# A minibinder against the helices and strand edge of HypA

The surface covered by this binder combines an exposed β-strand edge with a neighbouring pair of helices. It belongs to the hydrogenase maturation factor HypA from Alphaproteobacteria.

Target sequence: MHEITITCALMRVVNEEVLRRGGGKVSEITMTIGGLQGIEPRVLESSFNLLAEDTNMAGALLKINRRPVRVFCRDCEDERVADHRFRCGSCQGSDVSVLPSQGMTVDEIVVCA

Starting binder, 89 residues: MKFPLNVEFDVYYDEDGNKFVVSFTRDGEDVTRFSIEGAFLMRVYELIEEYFEKLEETDDEEEIEEILEEFREEAREFWEELLEGREDD

Folding the sequences together gives this model.
């Protein structure tokens, strides 16, 4: 359900933006998901590929980036990128606080004439 | 032709109406906002699972094409309904 909801939202916003700009066939969509979101990119891609059949998005490449998790590291006394275990990427310490980050974004689309 | 969009989108569930509210913002200002009904999403979920299951059950290229053609017919109706822009307001 979660990936299906995101897919439906993505398709609607991309279609609206394409129509606003005169229409066309979409060949690529680039989006970024939050570093901590429980979204499986492959499930999102598969759902998009199937639902996009027979639309102006059929066959489009869905590029999904995952946003880095940023933390404040108390040992470094500075902002750092965390690894997948939520440790400071510089000192590998675990005394970190997760910083607010931007949510999901639709970054870019490519439209064929 | 490449179009930067750079829109943030957020999805949350409205329990009272059984719907998912989708908002798209750029620089903190609304670009668009709409709702997707939970019943509609359940129908989409069921459709996708039905066809994934059918496709997993066969390696026959003719049968695969028949299954995909049937899906395209049903998905067209889903696509048209999604694009109607059902908003509560």
């Amino acid at each position: 359900m979660h990936e299906i909801t995101i897919t439906c939202a993505l398709m609607r916003v991309v279609n609206e933006e394409v129509l606003r700009r005169g229409g066309g066939k979409v060949s690529e969509i680039t989006m970024t998901i939050g570093g901590l979101q429980g979204i499986e990119p492959r499930v999102l891609e598969s759902s998009f590929n199937l639902l996009a059949e027979d639309t102006n998005m059929a066959g489009a490449l869905l590029k999904i980036n995952r946003r880095p998790v940023r933390v404040f590291c108390r040992d470094c006394e500075d902002e750092r990128v965390a690894d997948h275990r939520f440790r400071c990427g510089s000192c590998q310490g675990s005394d970190v606080s997760v910083l607010p980050s931007q949510g999901m974004t639709v970054d870019e689309i490519v439209v064929c004439a | 032709m490449k179009f930067p969009l750079n829109v943030e989108f957020d999805v949350y569930y409205d329990e009272d109406g059984n719907k998912f509210v989708v908002s798209f913002t750029r620089d903190g200002e609304d670009v668009t906002r709409f709702s997707i009904e939970g019943a509609f999403l359940m129908r989409v979920y069921e459709l996708i699972e039905e066809y994934f299951e059918k496709l997993e059950e066969t390696d026959d290229e003719e049968e695969i094409e028949e299954i995909l053609e049937e899906f395209r017919e049903e998905a067209r109706e889903f696509w048209e309904e999604l694009l109607e822009g059902r908003e509560d307001d």

The binder's first two strands form backbone hydrogen bonds with the target strand running from Met104 to Val111. Its sheet and two helices cover the target's N-terminal helix and the region from Leu50 to Met57. All structures here are computed, and every binding outcome is a prediction from the modelled interface, not a measurement.

## Trial 1

With F52Q and L82I, predicted binding parallels that of the starting design, which remains the current lead. In the binder's first helix, Phe52 rests against target Ser46 and Leu50, which Gln52 only grazes. In its second helix, Ile82 keeps target Cys8 and exchanges packing against Arg12 for a backbone hydrogen bond to it and contact with Met11. These shifts may be minor or may cancel.

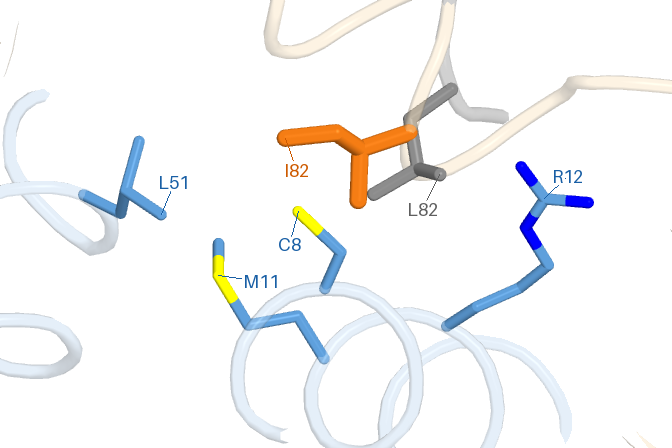
L82I beside target Cys8, Met11, Arg12 and Leu51, with the old side chain gray, the new one orange and target residues blue. Only one of the repeated predictions is pictured each time, with dashes for its possible hydrogen bonds; the discussion ignores those that don't recur across predictions.

## Trial 2

The pair F3Y and W79F merits a look, because it improves predicted binding. In the binder's first strand, Tyr3 touches target Arg21, Ile109 and Val111 just as phenylalanine does. In the second helix, the smaller Phe79 keeps target Met11, Thr55 and Met57 but loses Asn15 in this model. Nearby backbone bonds and packing also shift, and the contacts single out neither change. Both are carried forward.

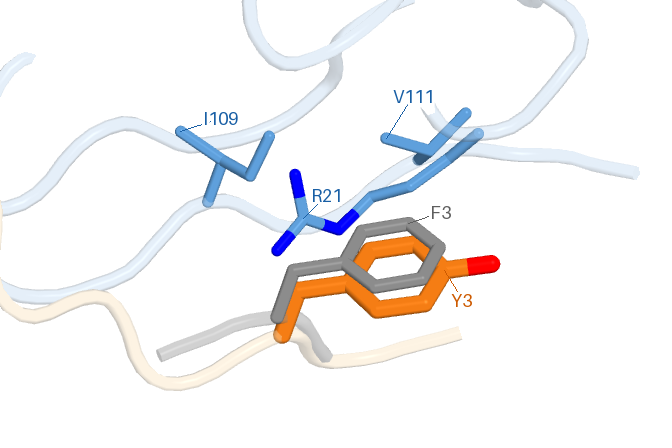
F3Y with target Arg21, Ile109 and Val111.

## Trial 3

Next is L83V, predicted to bind more tightly than the current lead. At the end of the binder's second helix, leucine reaches target Arg12 and Asn15, and valine only Asn15. Small gains appear elsewhere, including binder Ile36 against target Ala9, so the shorter side chain may let the surfaces settle together. Val83 is retained.

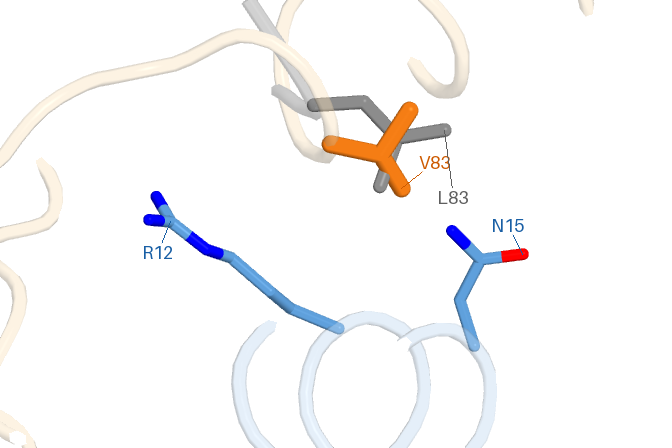
L83V with target Arg12 and Asn15.

## Trial 4

With E8L and I48V included, the binder is expected to underperform the current lead. In the binder's second strand, Glu8 touches target Gln102 and hydrogen-bonds to the Gly103 backbone; leucine, lacking a polar tip, does neither. Val48 in the first helix keeps target Ile4 and Leu51 and adds Leu50. The lost hydrogen bond is the likelier cost, and neither change is kept.

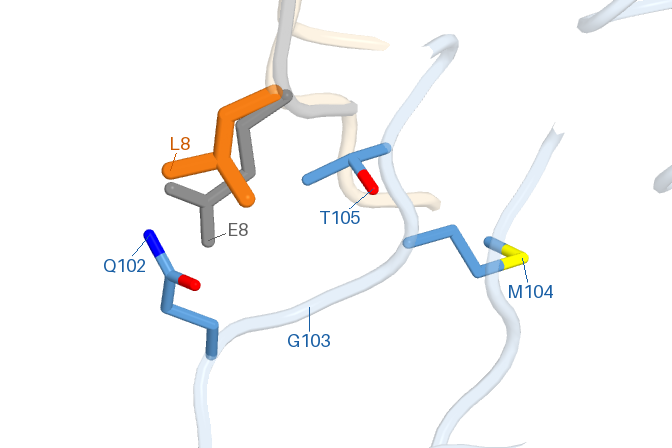
E8L with target Gln102, Gly103, Met104 and Thr105.

## Trial 5

K2P and F79Y modify the binder, and its predicted affinity falls. Binder Lys2 lies across target Glu108 and Val110, whereas proline, a poor strand former, touches only Glu108. Binder Tyr79 replaces the packing that Phe79 makes against target Asn15 in the current lead with hydrogen bonds to Asn15 and Asn56. Whatever these bonds contribute, the pair is set aside.

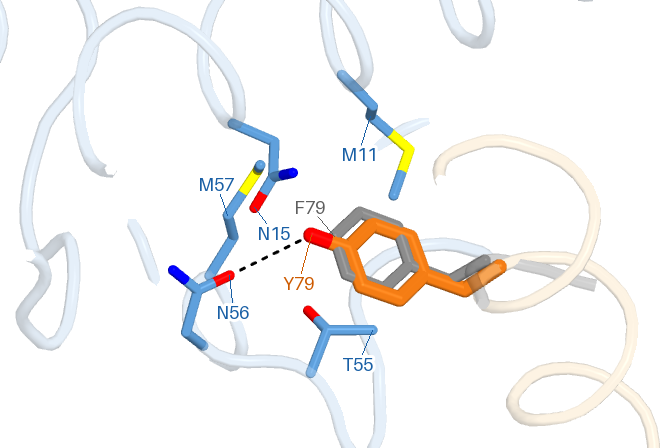
F79Y with target Met11, Asn15, Thr55, Asn56 and Met57.

## Trial 6

The F24Y and L47H variant outperforms the current lead in predicted binding and replaces it. In the binder's third strand, Tyr24 preserves the ring's contacts with target Val13 and Glu16 and adds a hydrogen bond to Glu17. Binder position 47 makes no persistent target contact in either form. A donor facing this acidic patch is a plausible, though unisolated, source of the gain.

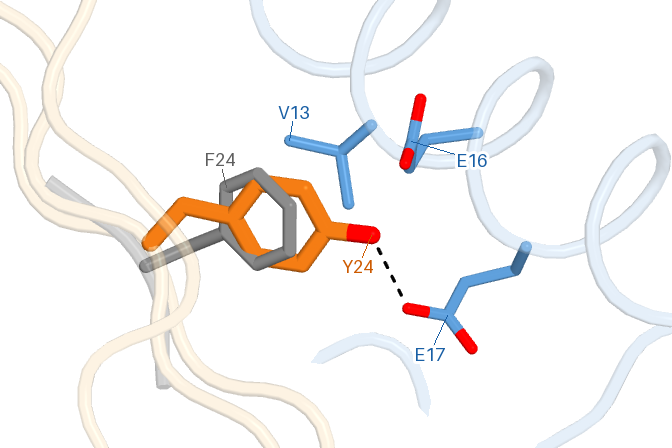
F24Y with target Val13, Glu16 and Glu17.

## Trial 7

E8V, F9L and V44T deserve attention, because together they sharply impair predicted binding. Binder Phe9 fills a hydrophobic hollow lined by target Ile6, Ala9, Leu10, Val13, Met31, Met104 and Val106; leucine packs against only Val13 and Val106. Binder Val8 forfeits glutamate's hydrogen bonds, while Thr44 keeps target Ile4 and Leu51 but brings a hydroxyl to them. Underfilling the hollow probably matters, and all three are dropped.

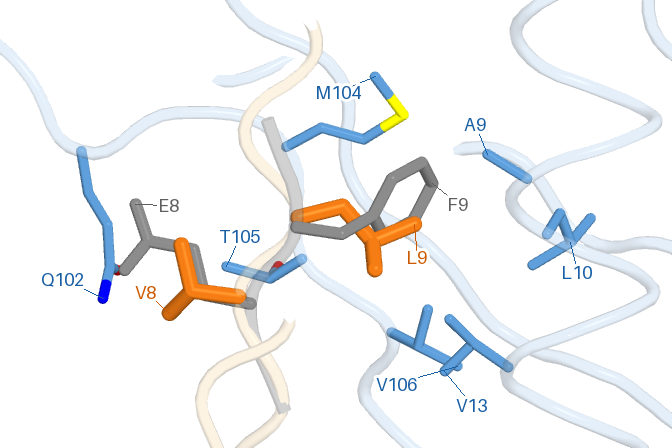
F9L and E8V with target Ala9, Leu10, Val13, Gln102, Met104, Thr105 and Val106.

## Trial 8

F20W with F79I is predicted to bind far more loosely than the current lead. In the binder's third strand, Trp20 adds bulk but still meets only target Thr5. Binder Ile79 keeps target Met11 and Thr55 yet loses Asn15 and Met57, suggesting that a flat ring spans this site better. Neither is retained.

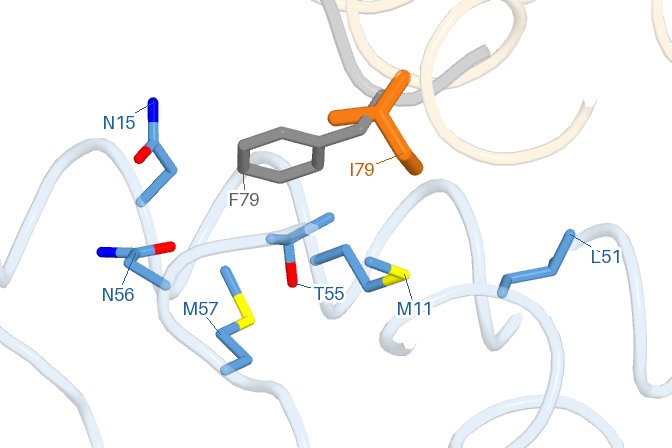
F79I with target Met11, Asn15, Leu51, Thr55, Asn56 and Met57.

## Trial 9

Carrying K2R, Y24R and L41I, the binder is expected to outbind the current lead. Binder Arg2 preserves lysine's packing and adds salt bridges to target Glu28 and Glu108. Binder Arg24 trades the hydrogen bond to target Glu17 for a salt bridge with Glu16. In the first helix, Ile41 adds target Met1 and Ile4 to leucine's Thr5 and Cys8. Charge pairing and fuller packing may both contribute, and all three go forward.

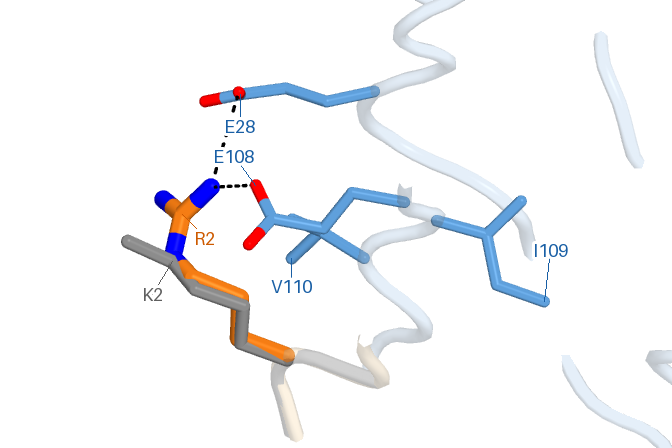
K2R with target Glu28, Glu108, Ile109 and Val110.

## Trial 10

When R2Y and A75K are introduced, predicted affinity falls. Binder Tyr2 hydrogen-bonds to target Glu108 but gives up both salt bridges and the Val110 contact. In the second helix, Lys75 loses alanine's contact with target Leu51 and pairs with Glu53, while binder Arg72 loses that same partner. One bridge seems merely to replace another, and the current lead stands.

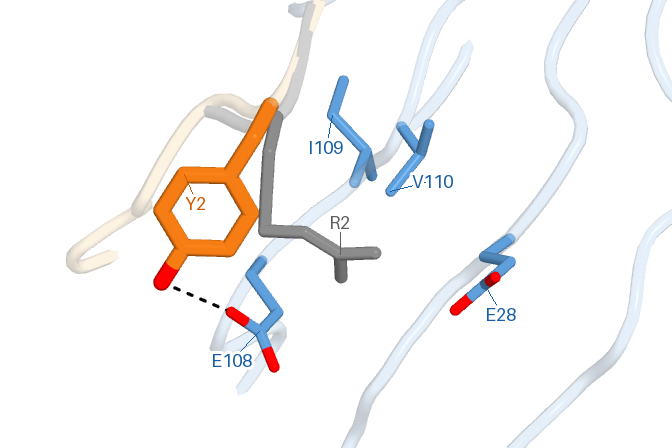
R2Y with target Glu28, Glu108, Ile109 and Val110.

## Trial 11

The N6F, I36K and R76L variant falls far below the current lead in predicted binding and is discarded. No reliable bound arrangement emerges, so only the old contacts offer clues. Binder Asn6, in a loop, merely brushes target Val106; Ile36, in the fourth strand, covers Cys8 and Ala9; and Arg76 pairs with Asp54. Burying a lysine and removing a salt bridge could both be costly.

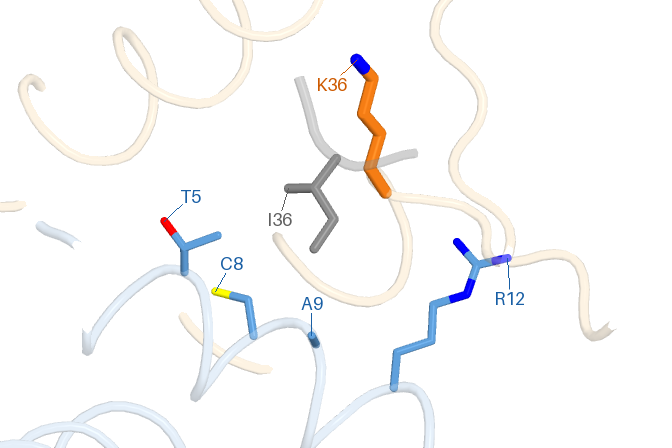
I36K, with the variant superimposed on the earlier design's pose, beside target Thr5, Cys8, Ala9 and Arg12.

## Trial 12

L5W, R72S and R76H are of interest because they greatly weaken predicted binding. In the binder's first loop, Trp5 gains target Val13, Val14 and a hydrogen bond to Glu17, although binder Phe9 loses its own contact with Val13. Binder Ser72 and His76 surrender the salt bridges to target Glu53 and Asp54, histidine making a hydrogen bond to the Asp54 backbone instead. Lost charge pairing and crowding are both plausible causes. None is kept.

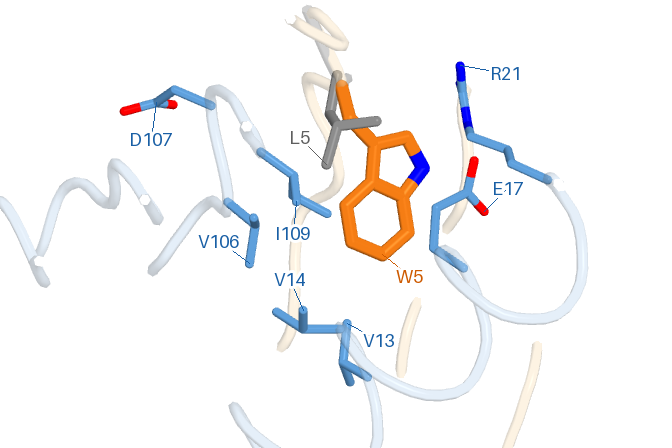
L5W with target Val13, Val14, Glu17, Arg21, Val106, Asp107 and Ile109.

## Trial 13

Next come M42V and V44F, predicted to bind much more loosely than the current lead. In the binder's first helix, Val42 scarcely reaches target Met1, which methionine contacts. Phe44 keeps target Leu51 but loses Ile4, and binder Ile41 loses target Thr5. The ring may be too bulky for this junction of helices. Both are dropped.

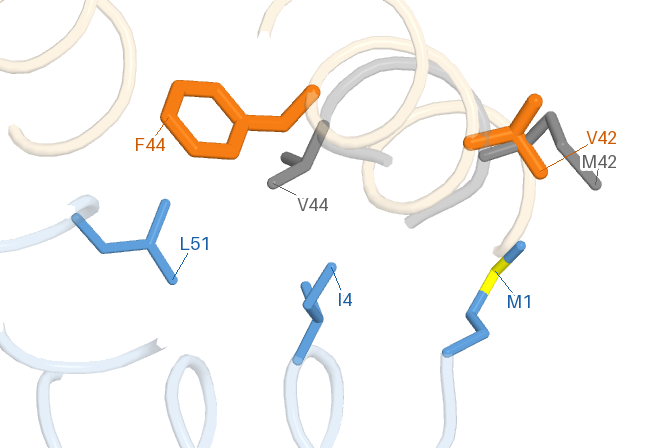
V44F and M42V with target Met1, Ile4 and Leu51.

## Trial 14

With V44P, R72Y and L82Y present, the binder is expected to trail the current lead by far, and the model cannot place it with confidence. Proline may distort the binder helix facing target Ile4 and Leu51. Tyr72 cannot form arginine's salt bridge with target Glu53, and Tyr82 may crowd leucine's site beside target Cys8 and Arg12. All three are set aside.

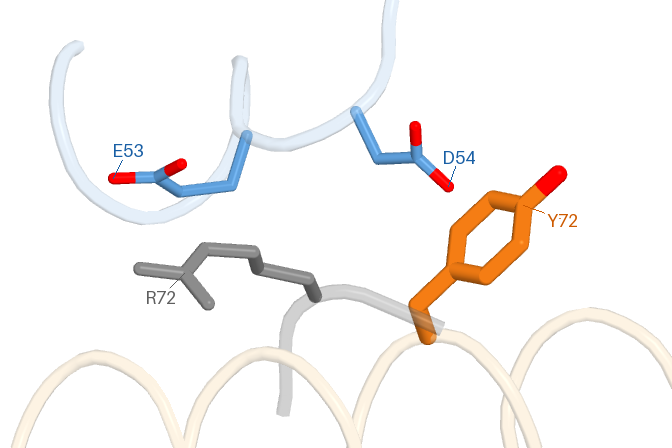
R72Y, with the variant superimposed on the earlier design's pose, beside target Glu53 and Asp54.

## Trial 15

Y3L and R72K alter the binder, and its computed affinity drops. Binder Leu3 keeps tyrosine's partners, target Arg21, Ile109 and Val111. Binder Lys72 still touches target Glu53 but, despite its charge, makes no salt bridge. This trial cannot separate the two effects, and the current lead is unchanged.

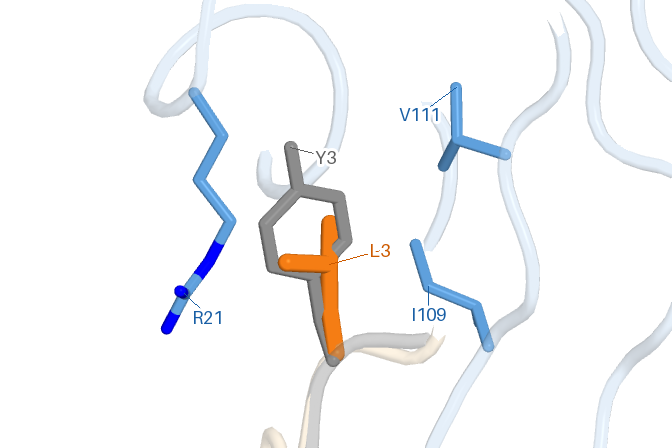
Y3L with target Arg21, Ile109 and Val111.

## Trial 16

The Y3L variant alone underperforms the current lead in predicted binding, so the preceding loss need not involve Lys72. Binder position 3 again keeps its partners and its backbone bond to target Ile109, while binder Leu5 loses target Glu108. The contacts explain little, though a ring may cover this site more fully. Tyr3 stays.

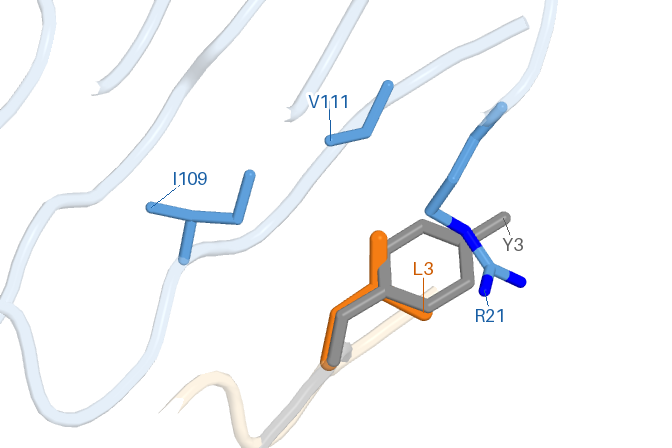
Y3L beside target Arg21, Ile109 and Val111.

## Trial 17

I36L with A75P merits a look, because it severely impairs predicted binding. Binder Leu36 covers target Cys8 and Ala9 as isoleucine does, and Pro75 keeps target Leu51 but loses Glu53. Such small contact differences hardly explain the result; proline may disrupt the binder's second helix, which carries several interface residues. Neither is retained.

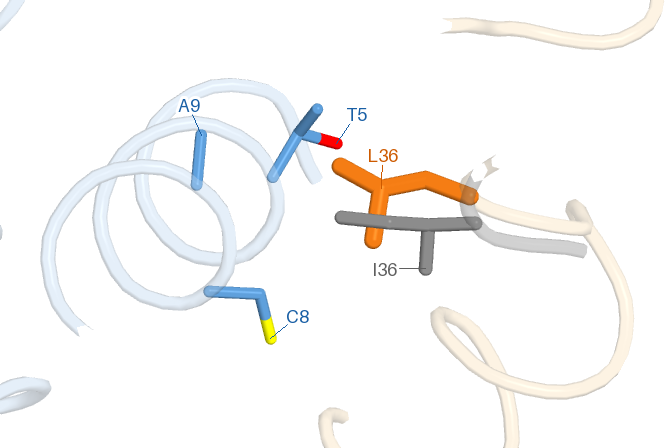
I36L with target Thr5, Cys8 and Ala9.

## Trial 18

R2K with F9M is predicted to bind more loosely than the current lead. Binder Lys2 keeps target Val110 but makes neither of arginine's salt bridges. Binder Met9 still enters the hydrophobic hollow yet misses target Met31 and Val106. Both changes preserve chemical class while apparently sacrificing fit, and both are dropped.

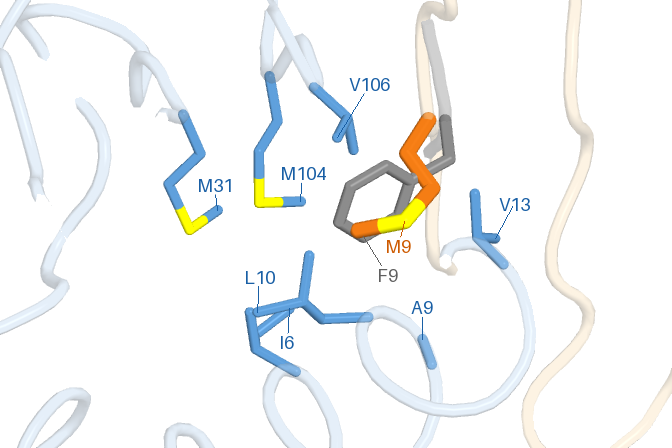
F9M with target Ile6, Ala9, Leu10, Val13, Met31, Met104 and Val106.

## Trial 19

With V11I and R26K included, the binder is expected to underperform the current lead. In its second strand, Ile11 extends valine's contact with target Ile6 to Met1, Thr5, Ala9 and Met104, while binder Tyr45 loses target Met1. In the third strand, Lys26 keeps arginine's salt bridge to target Glu17, but loses packing against Arg20 and approaches the like-charged Arg21. Broader contact does not guarantee better fit, and neither change is kept.

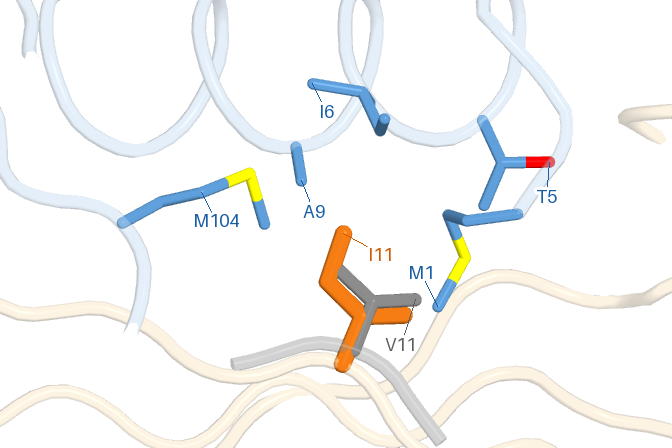
V11I with target Met1, Thr5, Ile6, Ala9 and Met104.

## The final design

The best design is the lead established in trial 9. It differs from the start by K2R, F3Y, F24R, L41I, L47H, W79F and L83V, and is predicted to bind far better, with a confidently modelled interface.

Final sequence: MRYPLNVEFDVYYDEDGNKFVVSRTRDGEDVTRFSIEGAFIMRVYEHIEEYFEKLEETDDEEEIEEILEEFREEAREFFEELVEGREDD

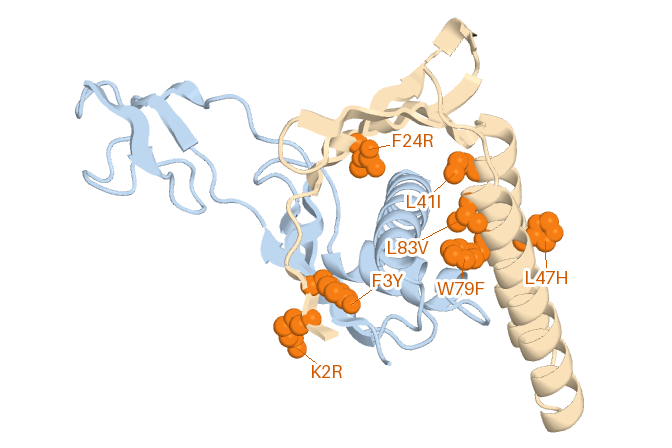
The whole final complex, with the target pale blue, the binder pale orange and side chains that differ from the start as orange spheres.

## What the predictions favor

The predictions favor backbone pairing along the target strand from Met104 to Val111, supported by aromatic side chains: binder Phe9 in the hydrophobic hollow and Tyr3 beside target Arg21 and Val111. Binder Phe79 similarly spans target Met11 to Met57. Compact aliphatic residues at binder positions 36, 41 and 44 suit the target's N-terminal helix, and valine is preferred to leucine at 83.

Around this core, the favored design places binder Arg2 against target Glu28 and Glu108, Arg24 against Glu16, Arg72 against Glu53 and Arg76 against Asp54. Binder Glu8 supplies a hydrogen bond to the target Gly103 backbone.

The predictions discourage replacing those rings with aliphatic side chains, removing salt bridges, adding bulk or charge to snug nonpolar sites, and putting proline in interface helices or strands. Only L83V and Y3L are tested alone, so the other preferences are inferences from combined changes.